Biochemist: The target is a class I SAM-dependent methyltransferase from Thermoplasmata: MKESLYDIDVIHQRDMMFKKALDQLYNIYEIIFTNISFFAWLYMKFHEPSVKKEINFADIKKSDNVLHIGCGAIPYSLIIFSKDTQAQITGIDNQPQSITKAKKFIGDNKNIHIEQASGETYDVSPFDVILISYGVGDIEAVLKNTLNHLKKNGKIILRKPMTETTKYIDSVIKQHSIKKQKLLLSQESYLLMKQ

The starting binder is a nanobody, numbered sequentially along its chain: QVQLVESGGGLVQAEGSLRLSCLVSGDYADDDPLGWYRQAPGKQREFVARIVSDSFIFYADSVRGRFTISKDNSKKTLYLQMGSLQPEDTAVYYCRLDAGAAYWGQGTQVTVSS

In silico complex, binder last:
């Protein structure tokens, strides 16, 4: 590591601590919303246009096996994917409370499976399309695991805030991104493919 | 403690059939995913098939239409019916359970002669 190592390490530590704090606040917010079913449906309807754009931009088909890493306690992406594509959808999250709430929110949807797992080690090889939410713990470790084990012709949708990035994430986008689009609330999506 | 024990491997001629079984002991939920993976000599382990329920099943493209995954929750047993076997299917086949963590069997050898 070069003379700028101190600055990179301090920025990394600050960014990791800040990301941890934001993840905690977001988890608390999601828990509150899953206990108020009307507001949970409003939350889903608000995000629906952005999820539909991702479905179209990744060309998700009924025959695809779809994974969402970081599905959260209100897994609106899973519901919209299921409704719009009729594909088999798996959602994972490493937070047990989020999984419990997500299972209640989904109910008995035969096209959706939700399980507790870490995106850092989860076996992604069964899936054709993988959505990664930026708020998943160590996003760089998740990206490494996913790119290393993605099947031939597999697709990653990386959903991130426009202002959030690292050198590693920038290099992944530069090397693997084939499409980019803006979403609501200063979010963006990248479509990544393994070379 | 979760334990997985595969059985049913062996030698079979090309175009033949074989049925693998995996007994899964210990605590896990009926909807915890179960699957089959295989590893040929000198190659990385690869996904073969995965089942969550009778209506939620995944296959690798290389085995779709030839292999059928199923399970019997009352017997705690996962199955893989393999048909139209080819020499390229020769591998050690592993059973896997996803129940909070990944649990693996010790594997069973399948050898397809031409």
């Amino acid at each position: 590591m070069k003379e700028s190592l101190y600055d990179i390490d301090v920025i990394h530590q600050r960014d990791m601590m800040f990301k941890k704090a934001l993840d905690q606040l977001y988890n608390i917010y999601e828990i509150i919303f899953t206990n108020i079913s009307f507001f949970a449906w409003l939350y889903m309807k608000f995000h629906e246009p952005s999820v539909k754009k991702e479905i179209n931009f990744a060309d998700i088909k009924k025959s695809d096996n779809v994974l969402h890493i970081g599905c959260g306690a209100i897994p609106y992406s899973l519901i919209i994917f299921s409704k719009d594509t009729q594909a088999q959808i798996t959602g994972i999250d490493n937070q047990p409370q989020s999984i419990t709430k997500a299972k209640k929110f989904i109910g008995d949807n035969k096209n959706i499976h939700i399980e507790q797992a870490s995106g850092e080690t989860y076996d992604v090889s069964p899936f054709d399309v993988i959505l990664i939410s930026y708020g998943v713990g160590d996003i760089e470790a998740v990206l490494k695991n996913t790119l290393n084990h993605l099947k031939k012709n597999g697709k990653i949708i990386l959903r991130k805030p426009m202002t959030e990035t690292t050198k590693y994430i920038d290099s992944v986008i530069k090397q693997h991104s084939i499409k980019k689009q803006k979403l609501l609330l200063s979010q963006e999506s990248y479509l990544l493919m393994k070379q | 403690q979760v334990q997985l024990v595969e059985s049913g491997g062996g030698l079979v001629q090309a175009e033949g059939s074989l049925r693998l079984s995996c007994l899964v002991s210990g605590d896990y939920a009926d909807d915890d995913p179960l699957g089959w993976y295989r590893q040929a000599p000198g190659k990385q382990r690869e996904f073969v098939a995965r089942i969550v329920s009778d209506s939620f099943i995944f296959y690798a493209d290389s085995v779709r239409g030839r292999f059928t995954i199923s399970k019997d929750n009352s017997k705690k047993t996962l199955y893989l019916q393999m048909g139209s076997l080819q020499p390229e299917d020769t591998a050690v086949y592993y059973c896997r359970l996803d129940a909070g963590a990944a649990y693996w069997g010790q594997g069973t050898q399948v050898t397809v002669s031409s």

Structural biologist: All structures and effects of edits here are inferred from computer predictions, not measured.

Biochemist: Can I order p.Pro33Ala without worrying about losing binding?

Structural biologist: No, predicted binding drops sharply. Pro33 in CDR1 rests against target His113, and with alanine no reliable complex emerges. The ring may supply packing that this particular sequence depends on.

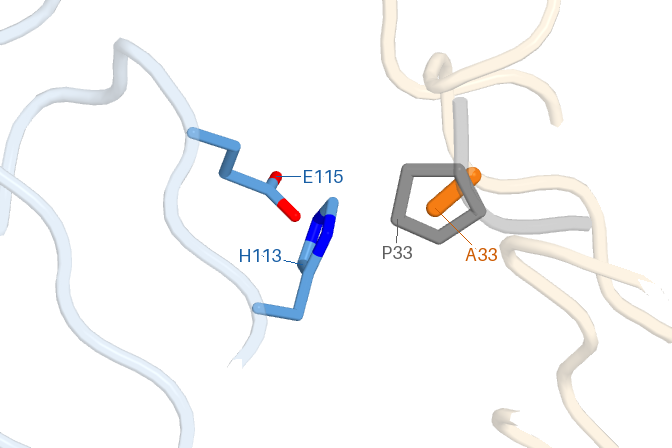
The p.Pro33Ala edit, old side chain gray and new orange, with target His113 and Glu115 in blue. The close-ups each come from a single predicted structure, whose polar contacts are dashed; the description keeps to bonds found in a majority of the models.

Biochemist: Do p.Phe56Met, p.Phe58Leu and p.Arg96Tyr cost us anything?

Structural biologist: Yes, much of the predicted binding, and the pose becomes uncertain. In CDR2, Phe56 covers target Gln88, Ile89 and Asn111 through His113, while Phe58 meets target Asn65, Gln88, Pro126 and Phe127. Arg96 in CDR3 only grazes target Asp123. Losing both rings is a plausible cause.

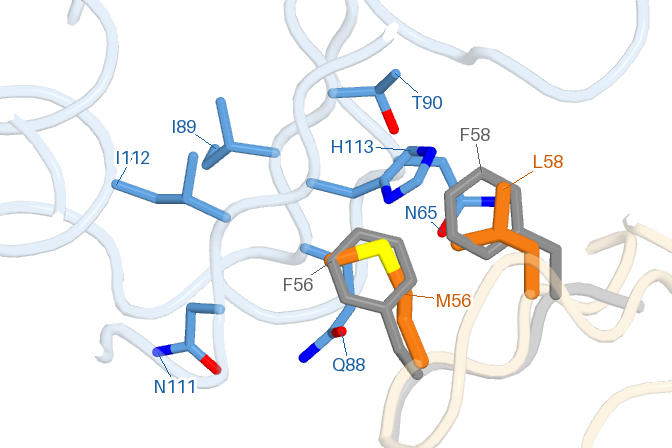
Edits p.Phe56Met and p.Phe58Leu, with target Asn65, Gln88 and His113.

Biochemist: Do p.Arg50Lys, p.Ser55Ala and p.Ile57His reduce affinity?

Structural biologist: Yes, modelled affinity falls steeply, leaving no convincing pose. Arg50 in CDR2 forms a salt bridge with target Glu115 and a hydrogen bond with Tyr122, which shorter lysine may not reproduce. Binder Ser55 and Ile57 both touch target Gln88, so could also contribute.

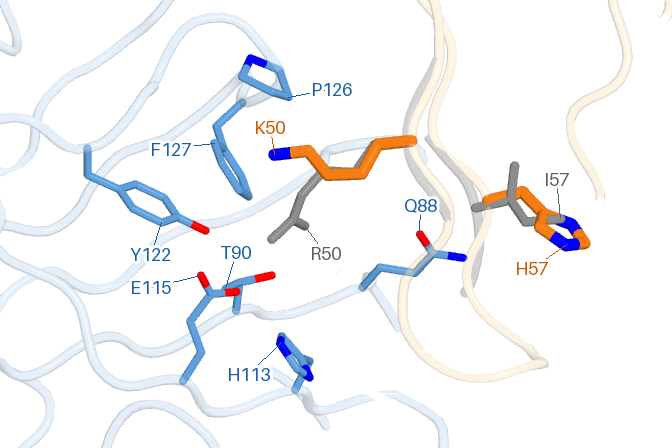
Edits p.Arg50Lys and p.Ile57His overlaid on the earlier pose, with target Gln88, Glu115 and Tyr122.

Biochemist: Can I safely order p.Ala29Ser with p.Ile57Asn?

Structural biologist: Yes, binding is predicted to improve, making this the working design. Ile57 only brushed target Gln88, whereas Asn57 makes a backbone hydrogen bond to it, although binder Ser55 and Phe58 lose their hold on that residue. Binder position 29 makes no consistent contact.

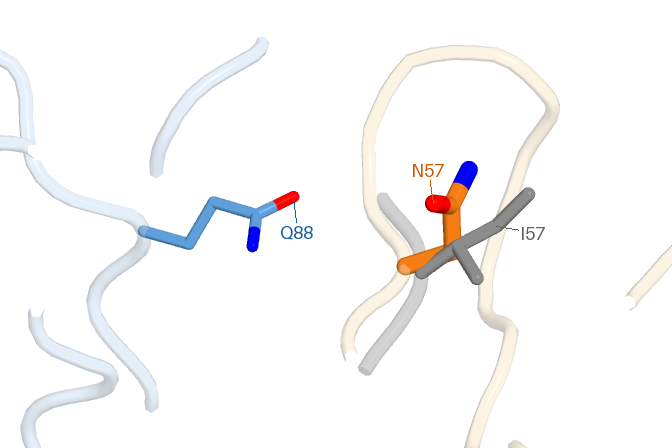
The p.Ile57Asn edit beside target Gln88.

Biochemist: Is there a cost to p.Asp31Asn, p.Pro33Gly, p.Arg50Trp and p.Arg96His?

Structural biologist: Yes, a heavy predicted loss, with no dependable pose. Both arginines make salt bridges in the working design, to target Glu115 and Asp123, and neither replacement is reliably positive. Binder Asp31 and Pro33 adjoin target His113, where glycine may loosen the loop.

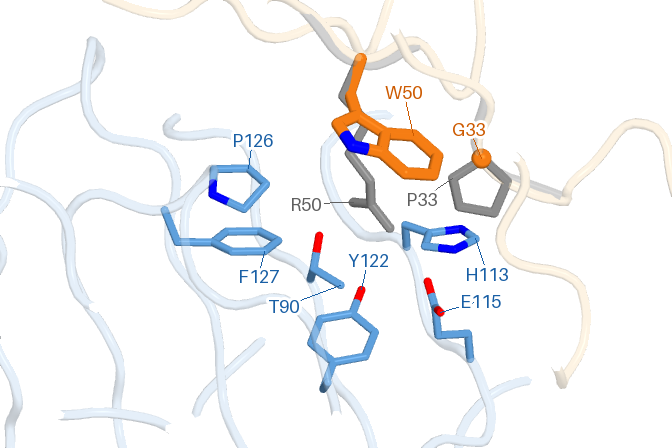
Edits p.Arg50Trp and p.Pro33Gly overlaid on the earlier pose, with target His113, Glu115 and Tyr122.

Biochemist: Does affinity suffer with p.Arg50Val, p.Val52Thr, p.Phe58Leu and p.Arg96Lys?

Structural biologist: Yes, computed affinity plunges and the placement is unclear. Valine cannot bridge to target Glu115, though lysine might still pair with Asp123. Binder Val52's packing against target His113 and Phe58's against Pro126 may suffer too.

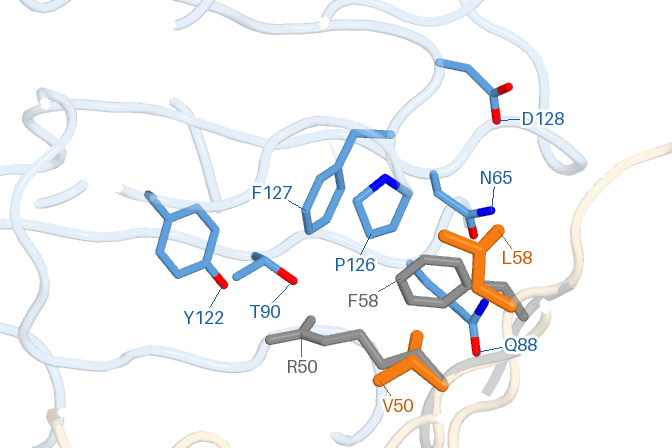
Edits p.Phe58Leu and p.Arg50Val overlaid on the earlier pose, with target Tyr122, Pro126 and Phe127.

Biochemist: Could I order p.Pro33Ala, p.Phe58Ser, p.Asp98Ser and p.Ala99Ser without losing binding?

Structural biologist: Yes, predicted binding improves, and all four carry forward. Ser98 in CDR3 hydrogen-bonds to target Glu115, where aspartate was probably repelled. Binder positions 33 and 58 give up packing, and 99 has no stable contact. Meanwhile binder Arg50 trades its bond to target Tyr122 for one to Thr90 and settles against Pro126 and Phe127, perhaps using space Phe58 vacated. Since p.Pro33Ala fared badly alone, context evidently matters.

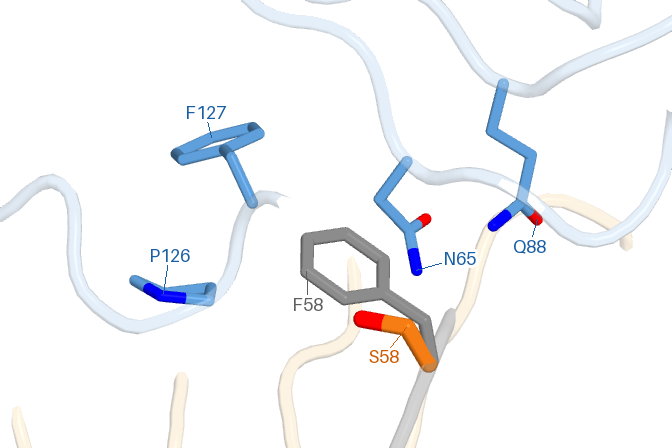
The p.Phe58Ser edit, with target Asn65, Gln88, Pro126 and Phe127.

Biochemist: Do p.Phe56Leu and p.Gly100Arg cost us binding?

Structural biologist: Yes, the predicted loss is large, and no clear pose remains. Leucine probably cannot cover the ring's patch around target Ile89 and Ile112. Binder Gly100 only skims target Gln116, but arginine's bulk there could also interfere.

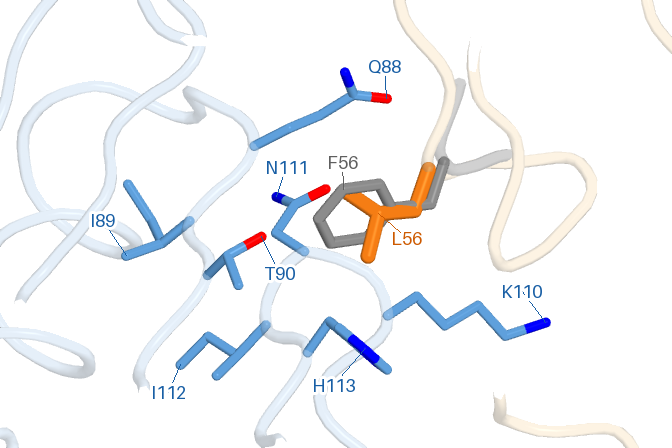
The p.Phe56Leu edit overlaid on the earlier pose, with target Ile89, Ile112 and His113.

Biochemist: Do p.Asp31Arg and p.Ser58Gly lower affinity?

Structural biologist: Yes, modelled affinity decreases. Binder position 31 goes from grazing target His113 to a backbone hydrogen bond with it, while 58 loses only a faint touch on target Gln88. These contacts don't explain the decline.

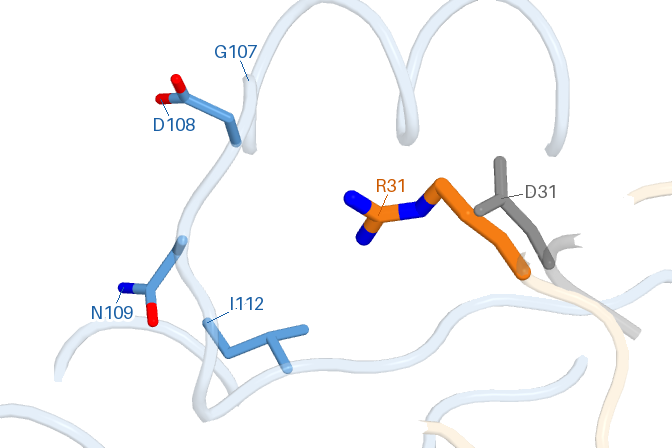
The p.Asp31Arg edit, with target Gly107, Asp108, Asn109 and Ile112.

Biochemist: Are p.Asp32Tyr, p.Phe56Ala, p.Asn57Thr and p.Ser58Gln safe to order?

Structural biologist: No, expected binding falls sharply, without a trustworthy pose. Removing the binder's Phe56 ring is the likeliest cause, though Asn57's bond to target Gln88 is also at stake. Binder positions 32 and 58 had little contact to lose.

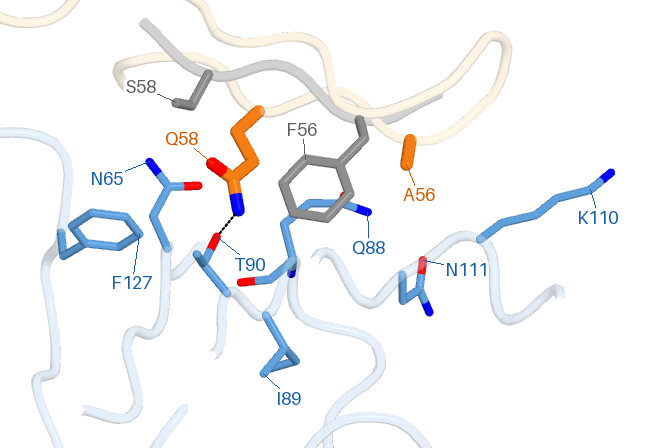
Edits p.Phe56Ala and p.Ser58Gln, with target Asn65, Gln88 and Ile89.

Biochemist: Do we pay anything for p.Asn57Ile and p.Ser98Asn?

Structural biologist: Yes, predicted binding weakens. The hydrogen bonds to target Gln88 and Glu115 survive, and binder Arg96 gains a salt bridge to target Asp123. However, binder Arg50 loses its packing against target Phe127, which may matter more.

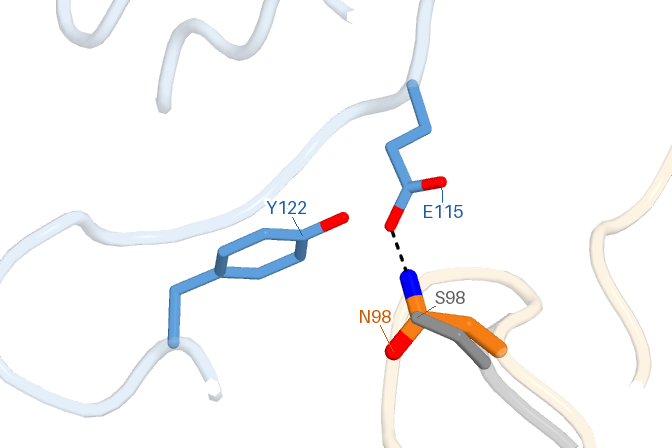
The p.Ser98Asn edit, with target Glu115 and Tyr122.

Biochemist: Do p.Leu34Lys, p.Ser55Thr and p.Arg96Ser reduce affinity?

Structural biologist: No, computed affinity increases, and all three join the working design. Binder position 34 stays off the target, Thr55 brushes target Gln88 and Lys110 as serine did, and Ser96 drops a marginal contact with target Asp123. The contacts leave this gain unexplained.

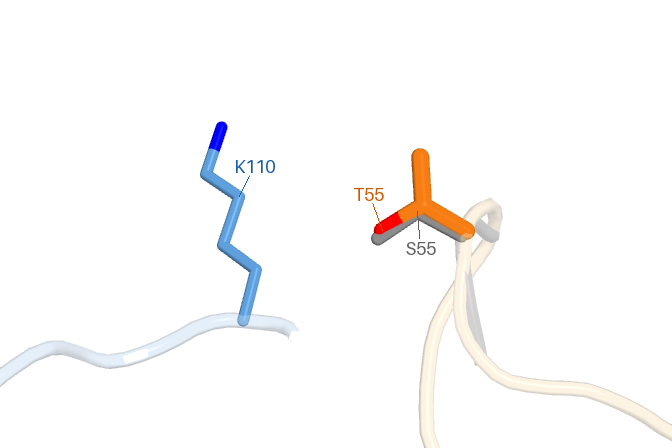
The p.Ser55Thr edit beside target Lys110.

Biochemist: Can I order p.Arg50Asn without worry?

Structural biologist: No, predicted binding drops steeply and the pose is unresolved. This round isolates binder Arg50, which bonds to target Thr90, pairs with Glu115 and lies against Pro126 and Phe127. Short, neutral asparagine presumably cannot span these.

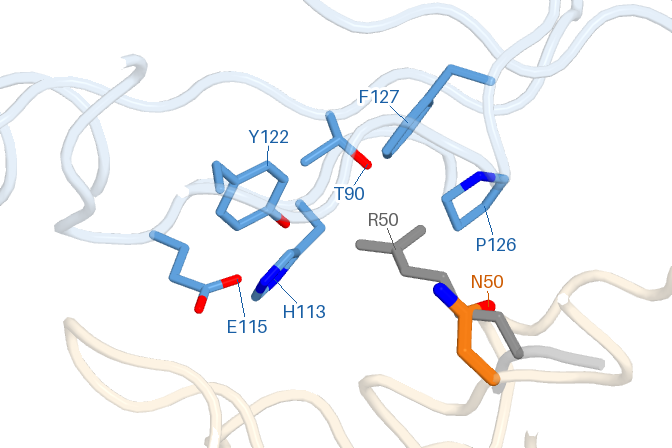
The p.Arg50Asn edit, with target Thr90, Glu115, Pro126 and Phe127.

Biochemist: Do p.Ala33Pro, p.Asn57Ile, p.Ser96Arg and p.Ser98Gly cost anything?

Structural biologist: Yes, modelled binding declines. Pro33 regains packing with target His113, Arg96 bridges to target Asp123, and binder positions 55 and 57 both make backbone bonds with target Gln88. Gly98 loses the hydrogen bond to target Glu115, which may contribute. Added contacts guarantee nothing.

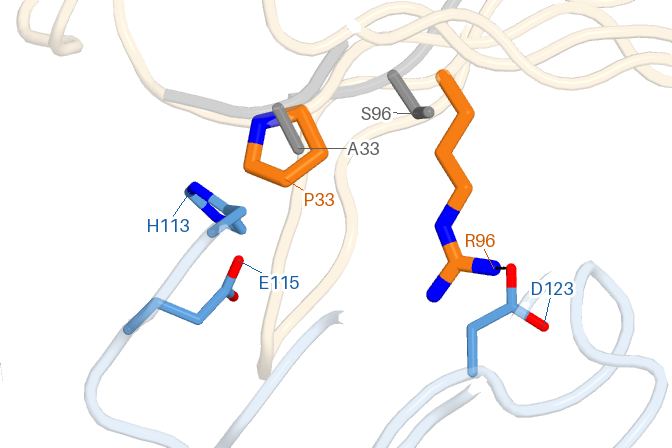
Edits p.Ala33Pro and p.Ser96Arg, with target His113, Glu115 and Asp123.

Biochemist: Does affinity fall with p.Asp31Gly, p.Thr55Glu, p.Ser58Ala and p.Gly100Ser?

Structural biologist: No, predicted affinity holds about steady, so the working design stays. All four original residues touch the target only lightly. Glu55 gains a backbone bond with target Gln88, while target Glu115 switches its hydrogen bond from binder Ser98 to Ala33 and nears the binder's negative Asp32. These changes may cancel.

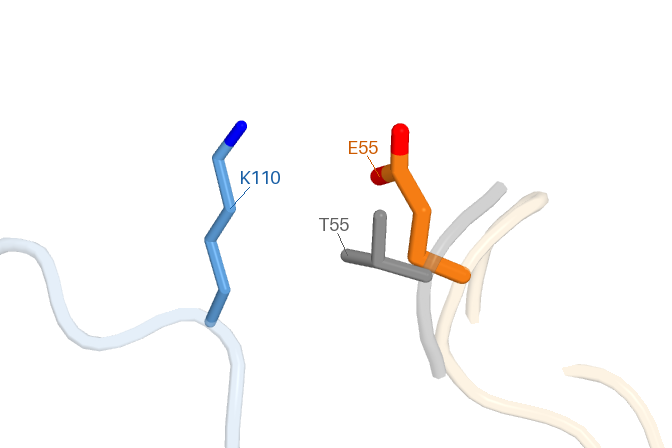
The p.Thr55Glu edit beside target Lys110.

Biochemist: Can I order p.Ser29Ala and keep binding?

Structural biologist: Yes, binding is expected to improve, and this reversal is kept. Neither residue steadily touches the target, so the effect is probably indirect, through CDR1's shape. Target Glu115 trades binder Ser98 for a backbone bond with Ala33, despite Asp32 nearby, and binder Arg50 regains target Tyr122. The previous round shows those same shifts without a gain, so they aren't a full explanation.

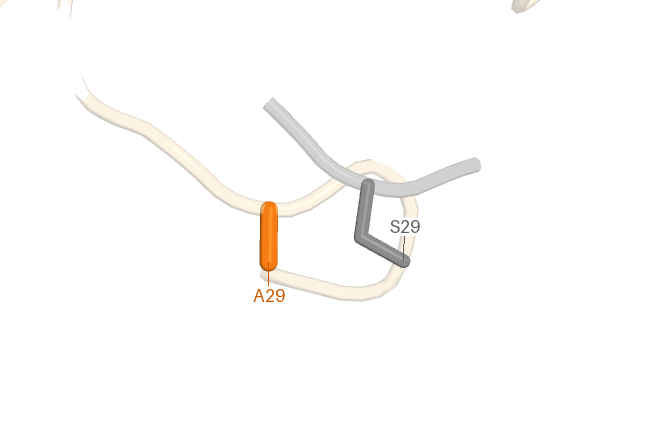
The p.Ser29Ala edit, with no target residue close enough to draw.

Biochemist: Is any binding lost with p.Asp31Gln, p.Asp32His, p.Phe56Tyr and p.Ser58Gln?

Structural biologist: Yes, a great deal in the prediction, which finds no credible pose. Replacing binder Asp32 should ease repulsion from target Glu115, but tyrosine's hydroxyl may fit poorly in Phe56's patch. Larger side chains at the lightly touching binder positions 31 and 58 could also be responsible.

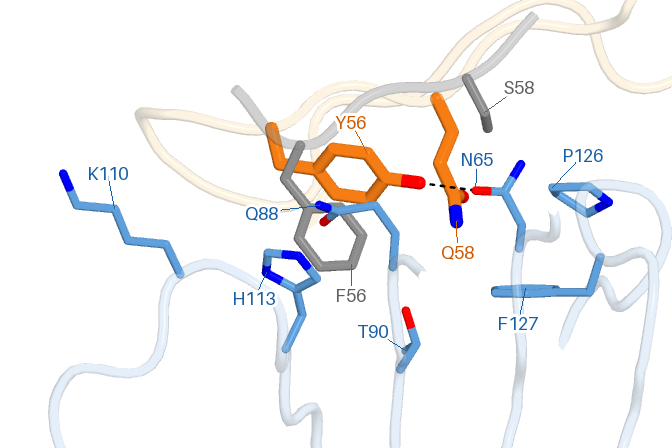
Edits p.Phe56Tyr and p.Ser58Gln, with target Asn65, Gln88 and His113.

Biochemist: Does p.Ala33Val reduce affinity?

Structural biologist: Yes, predicted affinity decreases greatly. Valine leans on target His113 but loses the backbone bond with Glu115, and binder Arg50 and Ser98 lose contacts with target Tyr122. Its branched side chain may push the loop out of position.

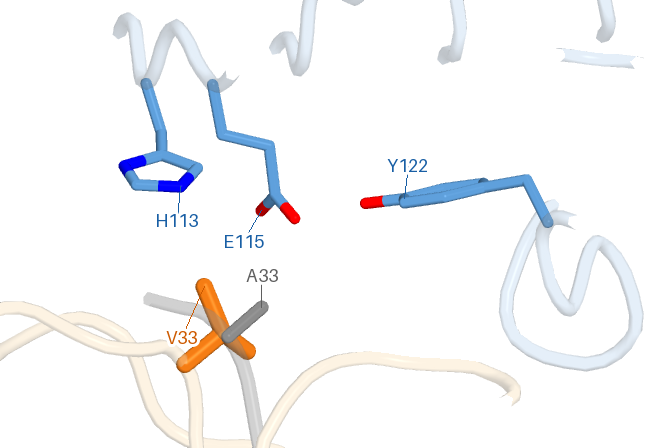
The p.Ala33Val edit, with target His113, Glu115 and Tyr122.

Biochemist: Which design comes out best?

Structural biologist: The working design after p.Ser29Ala, predicted to bind far better than the start. It carries p.Pro33Ala, p.Leu34Lys, p.Ser55Thr, p.Ile57Asn, p.Phe58Ser, p.Arg96Ser, p.Asp98Ser and p.Ala99Ser.

Its sequence is: QVQLVESGGGLVQAEGSLRLSCLVSGDYADDDAKGWYRQAPGKQREFVARIVSDTFNSYADSVRGRFTISKDNSKKTLYLQMGSLQPEDTAVYYCSLSSGAAYWGQGTQVTVSS

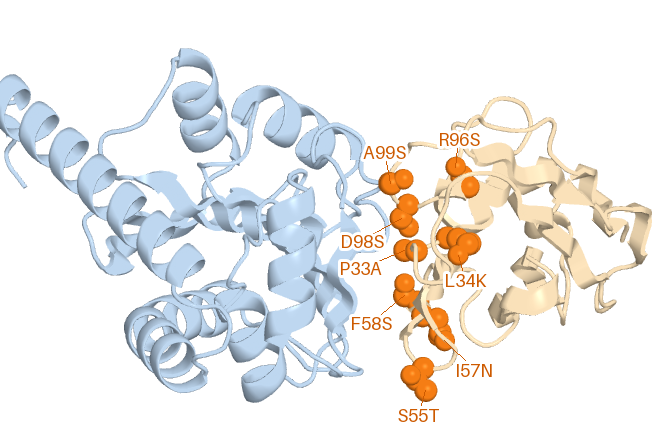
The final complex, target pale blue and binder pale orange, with side chains changed from the start as orange spheres.

Biochemist: So what does this target want from a binder?

Structural biologist: The predictions favor Phe56 across the target strands bearing Ile89 and Ile112, though it is never replaced alone. They also favor long, hydrogen-bonding Arg50, which ends up against target Thr90, Tyr122, Pro126 and Phe127. Binder Tyr37, Phe47 and Val52 add packing against target Asp123, Pro126 and His113, respectively.

Around these, small or neutral polar residues are favored in combination: Ala33 for its backbone bond with target Glu115, Asn57 and Ser58 in CDR2, and Ser98 and Ser99 along target Thr121 through Asp123. The predictions argue against replacing Arg50 or Phe56, putting valine at 33, or assuming that a salt bridge from position 96 will help.